# Designing a minibinder against an Enterococcus sigma factor

The target was a sigma-70 family RNA polymerase sigma factor from Enterococcus, possibly a single domain of it.

Target sequence: MKFLNNSIRIVDPLLFNALSQLKENKRQIILLFYFCGFNDREIAELNHMSISGVWYQRQVAIKEMRRYLEGKHYE

Starting binder: MPVLEREIDGKTYEFFYPEIIPQGTYKRVIVKYKEDGEEYTKTYIYNKNTKKFESEDDLDEDDRKEILLFLELQQ

Modelled complex:
């Protein structure tokens, strides 16, 4: 699966699926922040959001990924 | 098996799941990398209270954010 930054490939299936189950806006925020070097301010400008809104969505996305990974145990 | 792959200037970089070892206020984070087939390991010290690395090795910003993701997912 390709994400917004085509220079990065997610190879691990657990991480890939955890990202894939996020809604598009949350998935984009995670990819931009953690893998593409964007901060919350830059993401806010890209998405026409407040900085605090981006931060909040990023925290929600992390909780969703964590819950997914807790339910799927590493195999 | 790597978690993700990057290509930079024609070179392939592979990032593996960090080994995260709790040590009271800190976590020891051991990360294996592969750069064009050459493996190396770096060890970082993460302070849970400040949410900052007190790494024994140099830590570039891209690696910091990738490692931070896994620290946050392991909560």
């Amino acid at each position: 699966m390709k994400f917004l930054n085509n220079s990065i490939r997610i190879v691990d299936p657990l991480l890939f699926n955890a990202l894939s189950q996020l809604k598009e806006n949350k998935r984009q925020i995670i990819l931009l922040f953690y893998f593409c070097g964007f901060n919350d301010r830059e993401i806010a400008e890209l998405n026409h959001m407040s900085i605090s809104g981006v931060w909040y969505q990023r925290q929600v996305a992390i909780k969703e990924m964590r819950r997914y990974l807790e339910g799927k145990h590493y195999e | 098996m790597p978690v993700l792959e990057r290509e930079i200037d024609g070179k392939t970089y592979e990032f593996f799941y960090p080994e995260i070892i709790p040590q009271g206020t800190y976590k020891r984070v051991i990360v294996k990398y592969k750069e064009d087939g050459e493996e190396y390991t770096k060890t970082y010290i993460y302070n849970k209270n400040t949410k900052k690395f007190e790494s024994e090795d140099d830590l570039d910003e891209d690696d910091r954010k990738e490692i931070l993701l896994f620290l946050e997912l392991q909560q």

All structures and binding outcomes described here were computed predictions, and none was measured.

## The binder's first strand

In round 1, the R6L variant was predicted to leave the binder less able to bind the target. Binder Arg6 had rested against target Ile8 and hydrogen-bonded to the backbone of target Phe35. Leucine kept the first contact, but its side chain cannot donate a hydrogen bond. Binder Glu72 also stopped packing against target Tyr34. Either loss may have contributed in this design, and the starting binder remained the parent sequence.

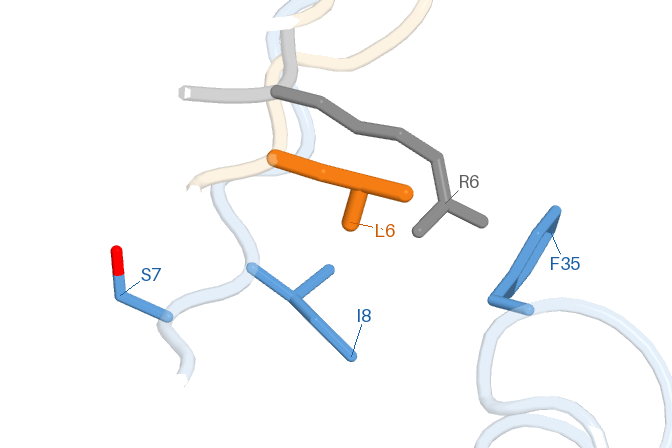
R6L beside target Ser7, Ile8 and Phe35, with the old side chain in gray, the new one in orange and target residues in blue. The close-ups each come from a single predicted structure, whose polar contacts are dashed; the text counts only contacts that most of the models share.

In round 2, L4Q/E5L/E7Q was likely a large setback. Binder Leu4 had packed against target Phe35, while binder Glu5 and Glu7 paired backbone to backbone with target Arg9 and Ser7. The variant could not be placed reliably and was dropped. Making Leu4 polar may have spoiled a hydrophobic contact, but no mutation was isolated.

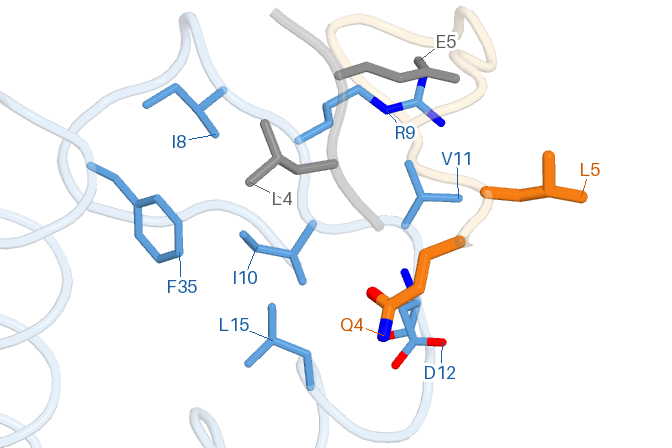
L4Q/E5L laid onto the parent's pose, near target Ile8, Arg9, Val11 and Phe35.

Round 3 examined P2G/R6H, and predicted binding was greatly diminished. Binder Pro2 had only grazed target Val11 and Asp12, and histidine might have been too short to bond to the target backbone as Arg6 did. No trustworthy pose emerged to test that idea, and the parent sequence stood.

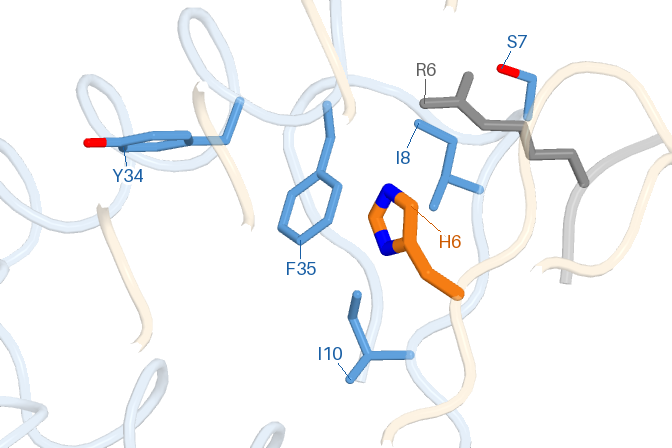
R6H laid onto the parent's pose, near target Ile8, Tyr34 and Phe35.

## The binder's helix and the neighbouring strand

Round 4, E39S/L69F, was a predicted improvement on the parent sequence. Binder Leu69 had touched target Tyr34 and Phe35. Phenylalanine kept both and also reached target Leu15, Ile30, Ile62 and Met65, suggesting a fuller fit in this hydrophobic pocket. Binder position 39 made no lasting target contact either way, although its contribution was not separated. Both mutations were carried forward.

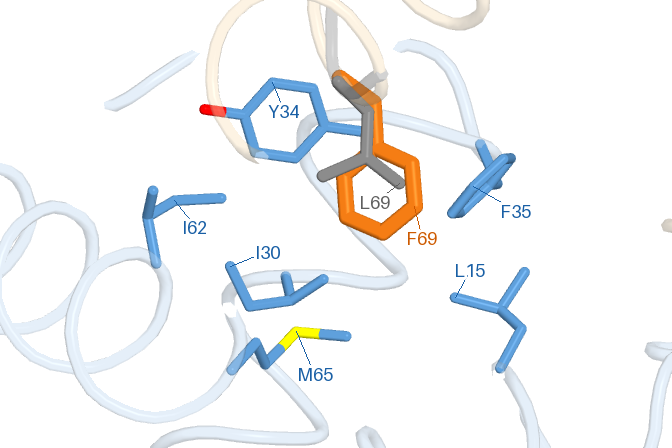
L69F among target Leu15, Ile30, Tyr34, Phe35, Ile62 and Met65.

With V3P/R6M in round 5, the binder was expected to bind far less tightly. Binder Val3 had made backbone hydrogen bonds with target Val11 and Asp12. Proline lacks the amide hydrogen used in such pairing, and methionine cannot reproduce the side-chain hydrogen bond of Arg6. Either could have hurt, but the variant had no dependable pose and was discarded.

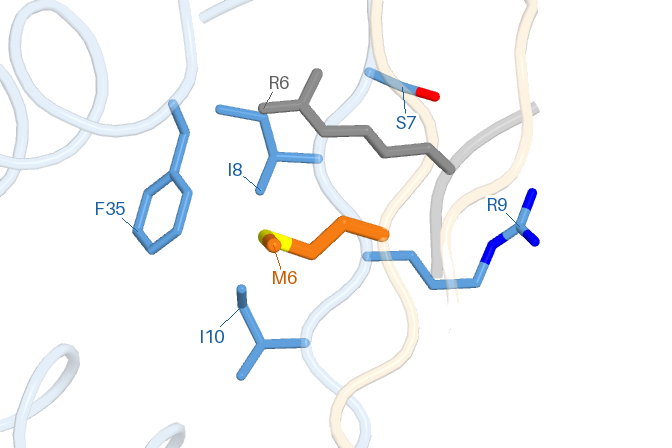
R6M near target Ser7, Ile8, Arg9, Ile10 and Phe35.

In round 6, the E66F/L71I/E72D variant was predicted to leave the binder better able to bind. Binder Phe66 lay against target Phe35 as glutamate had, plausibly a better match for a nonpolar ring. The shorter Asp72 kept the hydrogen bonds to target Tyr34 and Arg66, while its packing shifted from target Tyr34 to Ile62. Binder position 71 had no consistent contact before or after. All three entered the parent sequence, with none credited alone.

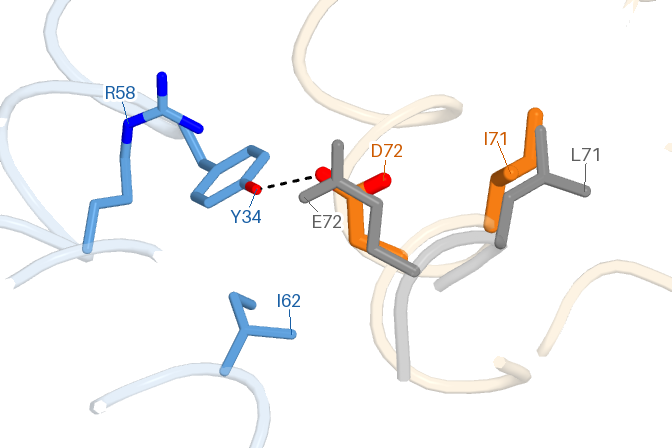
E72D/L71I with target Tyr34, Arg58 and Ile62.

In round 7, L68F/F69W/L73Y was likely a major setback. Binder Leu68 had leaned on target Tyr34, Phe69 had filled the pocket, and Leu73 had met target Met65 and Leu69. Enlarging all three may have overcrowded this face of the helix, though no reliable pose was found to confirm it. None was kept.

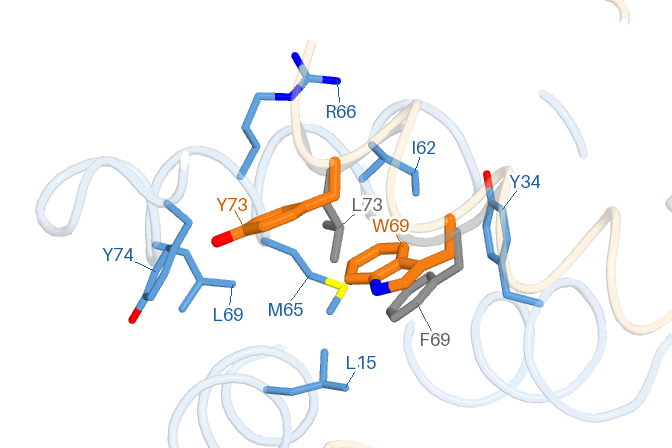
F69W/L73Y near target Leu15, Tyr34, Ile62, Met65 and Leu69.

Round 8 examined L68W/D72Y, which sharply diminished modelled binding. Binder Trp68 failed to hold leucine's contact with target Tyr34. Binder Tyr72 kept its backbone hydrogen bond to target Arg66 but lost the bond to Tyr34 and the packing against Ile62. Large rings seemed poorly suited to these sites flanking target Tyr34, and the pair was dropped.

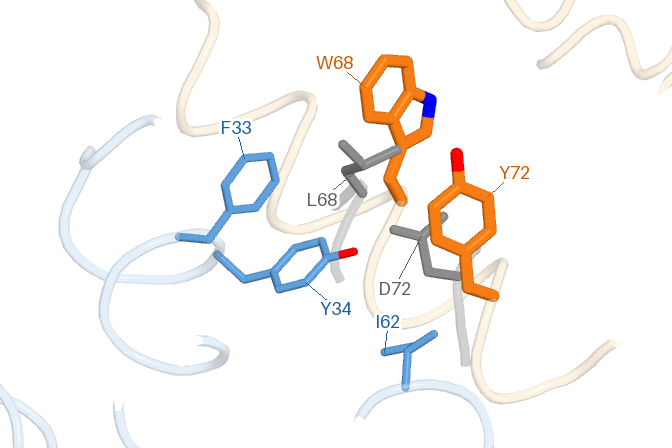
D72Y/L68W beside target Phe33, Tyr34 and Ile62.

Round 9, D62F, was a computed improvement on the parent sequence and was carried forward. Binder Asp62 had brushed target Gly37, whereas phenylalanine lightly touched target Ile8 and Phe35. Replacing a charge beside those nonpolar groups may have helped, but such faint contacts explained little. Binder Arg6 also lost its packing and hydrogen bond to the target, so those interactions appeared dispensable here.

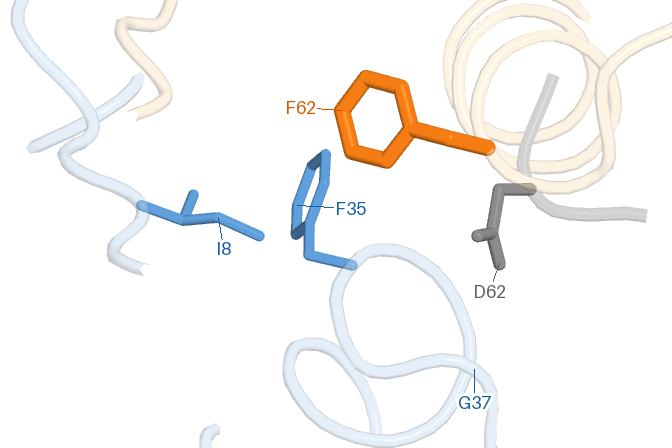
D62F near target Ile8, Phe35 and Gly37.

## Strand and helix contacts around target Leu15

With V3M in round 10, the binder was expected to bind less tightly. Methionine preserved the backbone bonds to target Val11 and Asp12 but lost valine's packing against Asp12 and Leu15. Binder Pro2 also stopped packing against target Val11. The compact, branched valine probably fitted better, and it stayed.

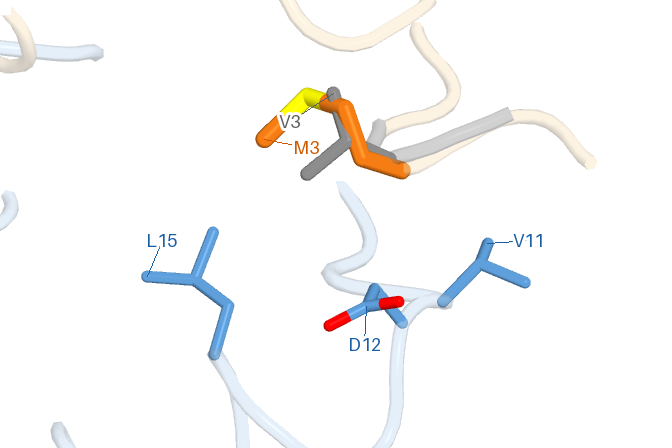
V3M beside target Val11, Asp12 and Leu15.

In round 11, the E7R/F62Q/F69M variant was predicted to be less able to bind. Binder Arg7 retained the backbone pairing with target Ser7, but Gln62 made no stable contact. Binder Met69 touched target Leu15, Tyr34 and Phe35 while missing Ile62 and Met65. Removing two aromatic rings may have cost packing, although the effects could not be separated. The parent sequence was unchanged.

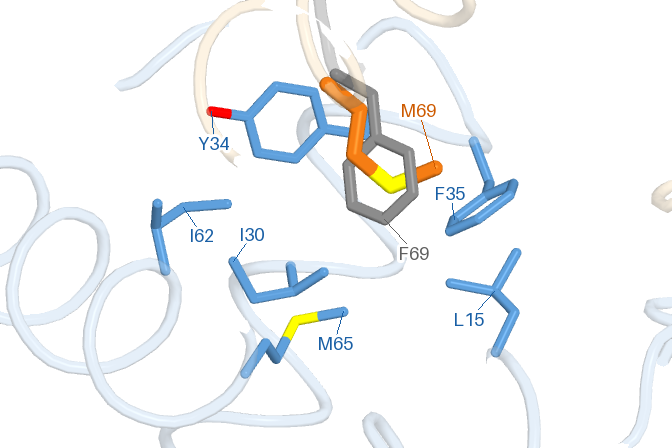
F69M among target Leu15, Tyr34, Phe35, Ile62 and Met65.

In round 12, S39E/F69L was likely a wash. Binder position 39 again had no lasting contact, and the restored leucine reached only target Tyr34 and Phe35. This reversed round 4 without an evident cost, showing that a mutation's value can depend on the surrounding sequence. Binder Phe62 now packed against target Ile8, perhaps compensating. The parent sequence kept Ser39 and Phe69.

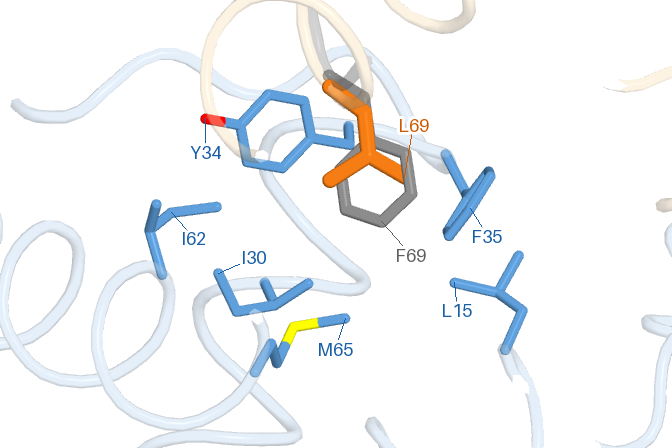
F69L among target Leu15, Tyr34, Phe35, Ile62 and Met65.

Round 13 examined I8L/F69Y/L73K, and predicted binding was diminished. Binder Leu8 loosened the contact with target Asn6, and Lys73 lost target Met65 and the backbone bond to Arg66. Binder Tyr69 kept all of phenylalanine's partners. Elsewhere, binder Lys65 lost a hydrogen bond to target Phe33, while Phe66 gained one with target Tyr34. Bringing a hydroxyl and a charge to a hydrophobic surface may have been costly, and the set was rejected.

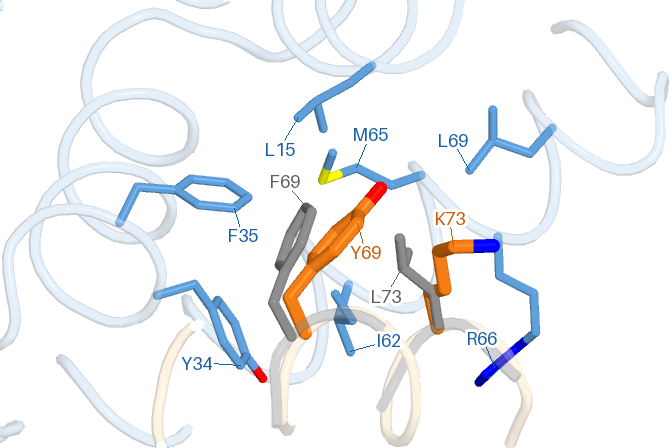
F69Y/L73K with target Tyr34, Ile62, Met65, Arg66 and Leu69.

Round 14, E5L/R6L/F66Q, was a large predicted regression from the parent sequence. Binder Leu5 kept the backbone pairing with target Arg9 but lost glutamate's salt bridge to it. Binder Leu6 and Gln66 packed against target Ile8 and Phe35 respectively, while binder Leu4 lost its contact with Phe35. The missing charge pair was a plausible cause, but R6L had already been unfavourable alone. None was retained.

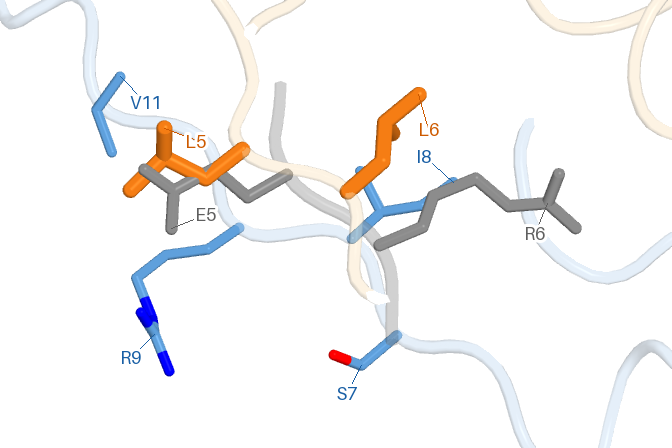
E5L/R6L alongside target Ser7, Ile8, Arg9 and Val11.

With V3K in round 15, the binder was expected to bind much less tightly. Lysine kept the backbone pairing and added a salt bridge to target Asp12. Like methionine, however, it lost target Leu15 and the contact between binder Pro2 and target Val11. Binder Leu73 also lost its backbone bond to target Arg66. The new charge pair apparently could not replace valine's close fit, so Val3 stayed.

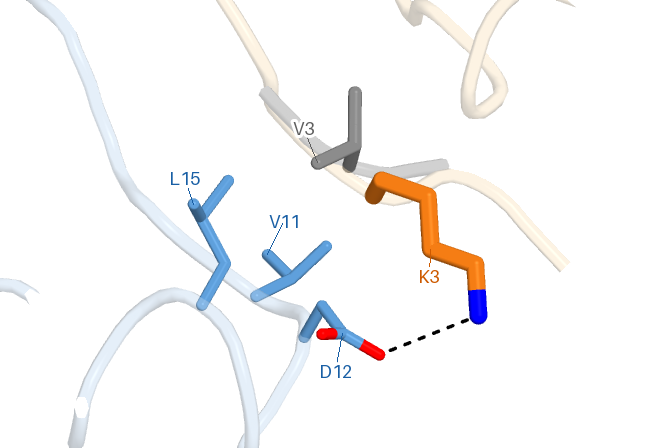
V3K beside target Val11, Asp12 and Leu15.

## The binder's loops and helix end

In round 16, the Y17R/L59I variant was predicted to be better able to bind. Binder Tyr17 had touched and hydrogen-bonded to target Asp12. Arginine instead lay against target Tyr74 and Glu75 and bonded to the latter's backbone, where a long, positive side chain plausibly suited the acidic chain end. Binder Phe70 gained contact with target Leu15, while position 59 had no regular partner before or after. Both mutations were carried forward, their effects unseparated.

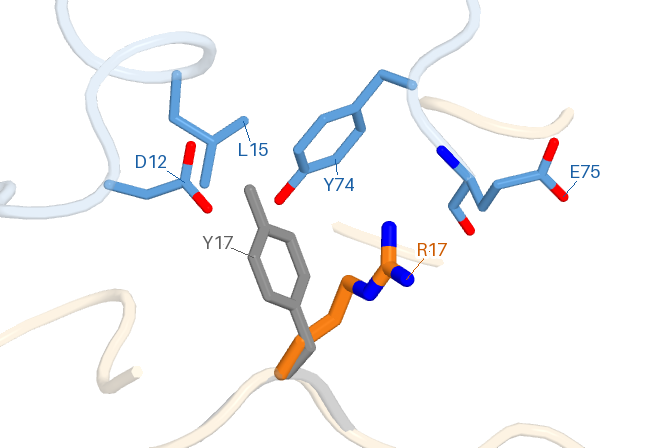
Y17R with target Asp12, Leu15, Tyr74 and Glu75.

In round 17, E7L/I8M/L73Q was likely a setback. Binder positions 7 and 8 kept their contacts with target Ser7 and Asn6, but Gln73 only skimmed target Met65 and Leu69, where leucine had packed. Binder Arg17 and Leu68 also lost packing. As in round 13, a polar residue at position 73 was a suspect without being tested alone. The parent sequence stood.

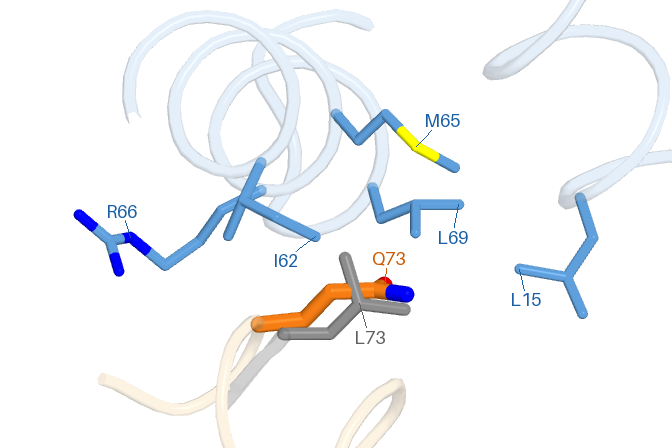
L73Q near target Leu15, Ile62, Met65, Arg66 and Leu69.

Round 18 examined D9E/Q75M, and computed binding was essentially unaffected. Binder Glu9, like aspartate, only grazed target Asn6. Binder Met75 traded a backbone bond to target Arg66 for packing against target Leu15 and Leu69, while binder Ile8 and Arg17 lost packing. Gains and losses may have cancelled, and neither mutation was adopted.

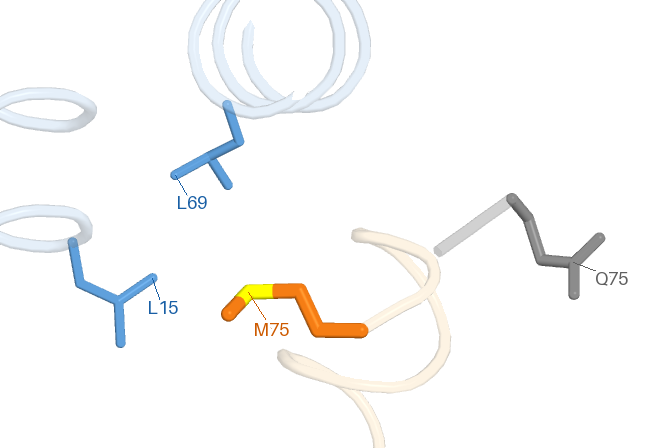
Q75M near target Leu15 and Leu69, with the old binder laid onto the new pose.

## The whole interface

The best design came from round 16 and carried Y17R/E39S/L59I/D62F/E66F/L69F/L71I/E72D. It was predicted to bind far better than the starting binder, with a confidently modelled interface.

Final binder: MPVLEREIDGKTYEFFRPEIIPQGTYKRVIVKYKEDGESYTKTYIYNKNTKKFESEDDIDEFDRKFILFFIDLQQ

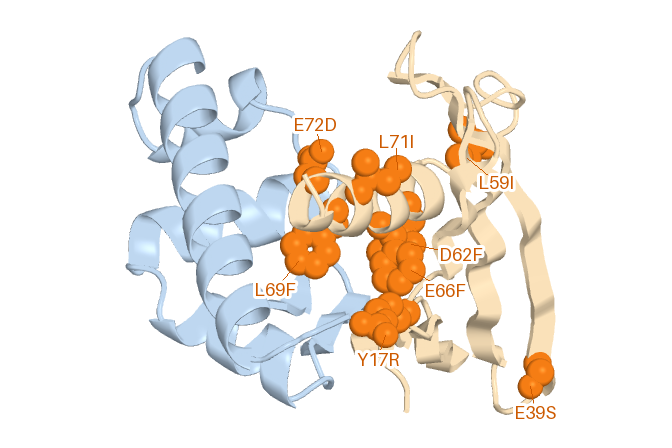
The final complex, with the target in pale blue, the binder in pale orange and side chains that differ from the start as orange spheres.

The predictions favoured a binder strand whose positions 3, 5 and 7 paired with the target backbone from Ser7 to Asp12. Compact Val3 suited the surface by target Leu15, hydrophobic Leu4 covered target Ile8, Ile10 and Phe35, and acidic Glu5 met target Arg9. Every variant replacing binder Arg6 fared worse, although the final contacts did not explain why.

On the binder's helix, they favoured a hydrophobic residue in the pocket at position 69, with phenylalanine retained and leucine comparable in a later background. Leu68 and the small hydrogen-bond acceptor Asp72 flanked target Tyr34, Lys65 bonded to the target backbone, and Leu73 covered target Met65 and Leu69. At the margins, binder Phe62 helped on its own, whereas Phe66 and Arg17 were favoured only as parts of combinations.

The predictions argued against long or charged side chains at binder position 3. On the less direct evidence of combined mutations, they also disfavoured proline in the pairing strand, loss of the Glu5 salt bridge, polar residues at positions 4 and 73, and crowding positions 68, 69, 72 and 73 with larger aromatic rings.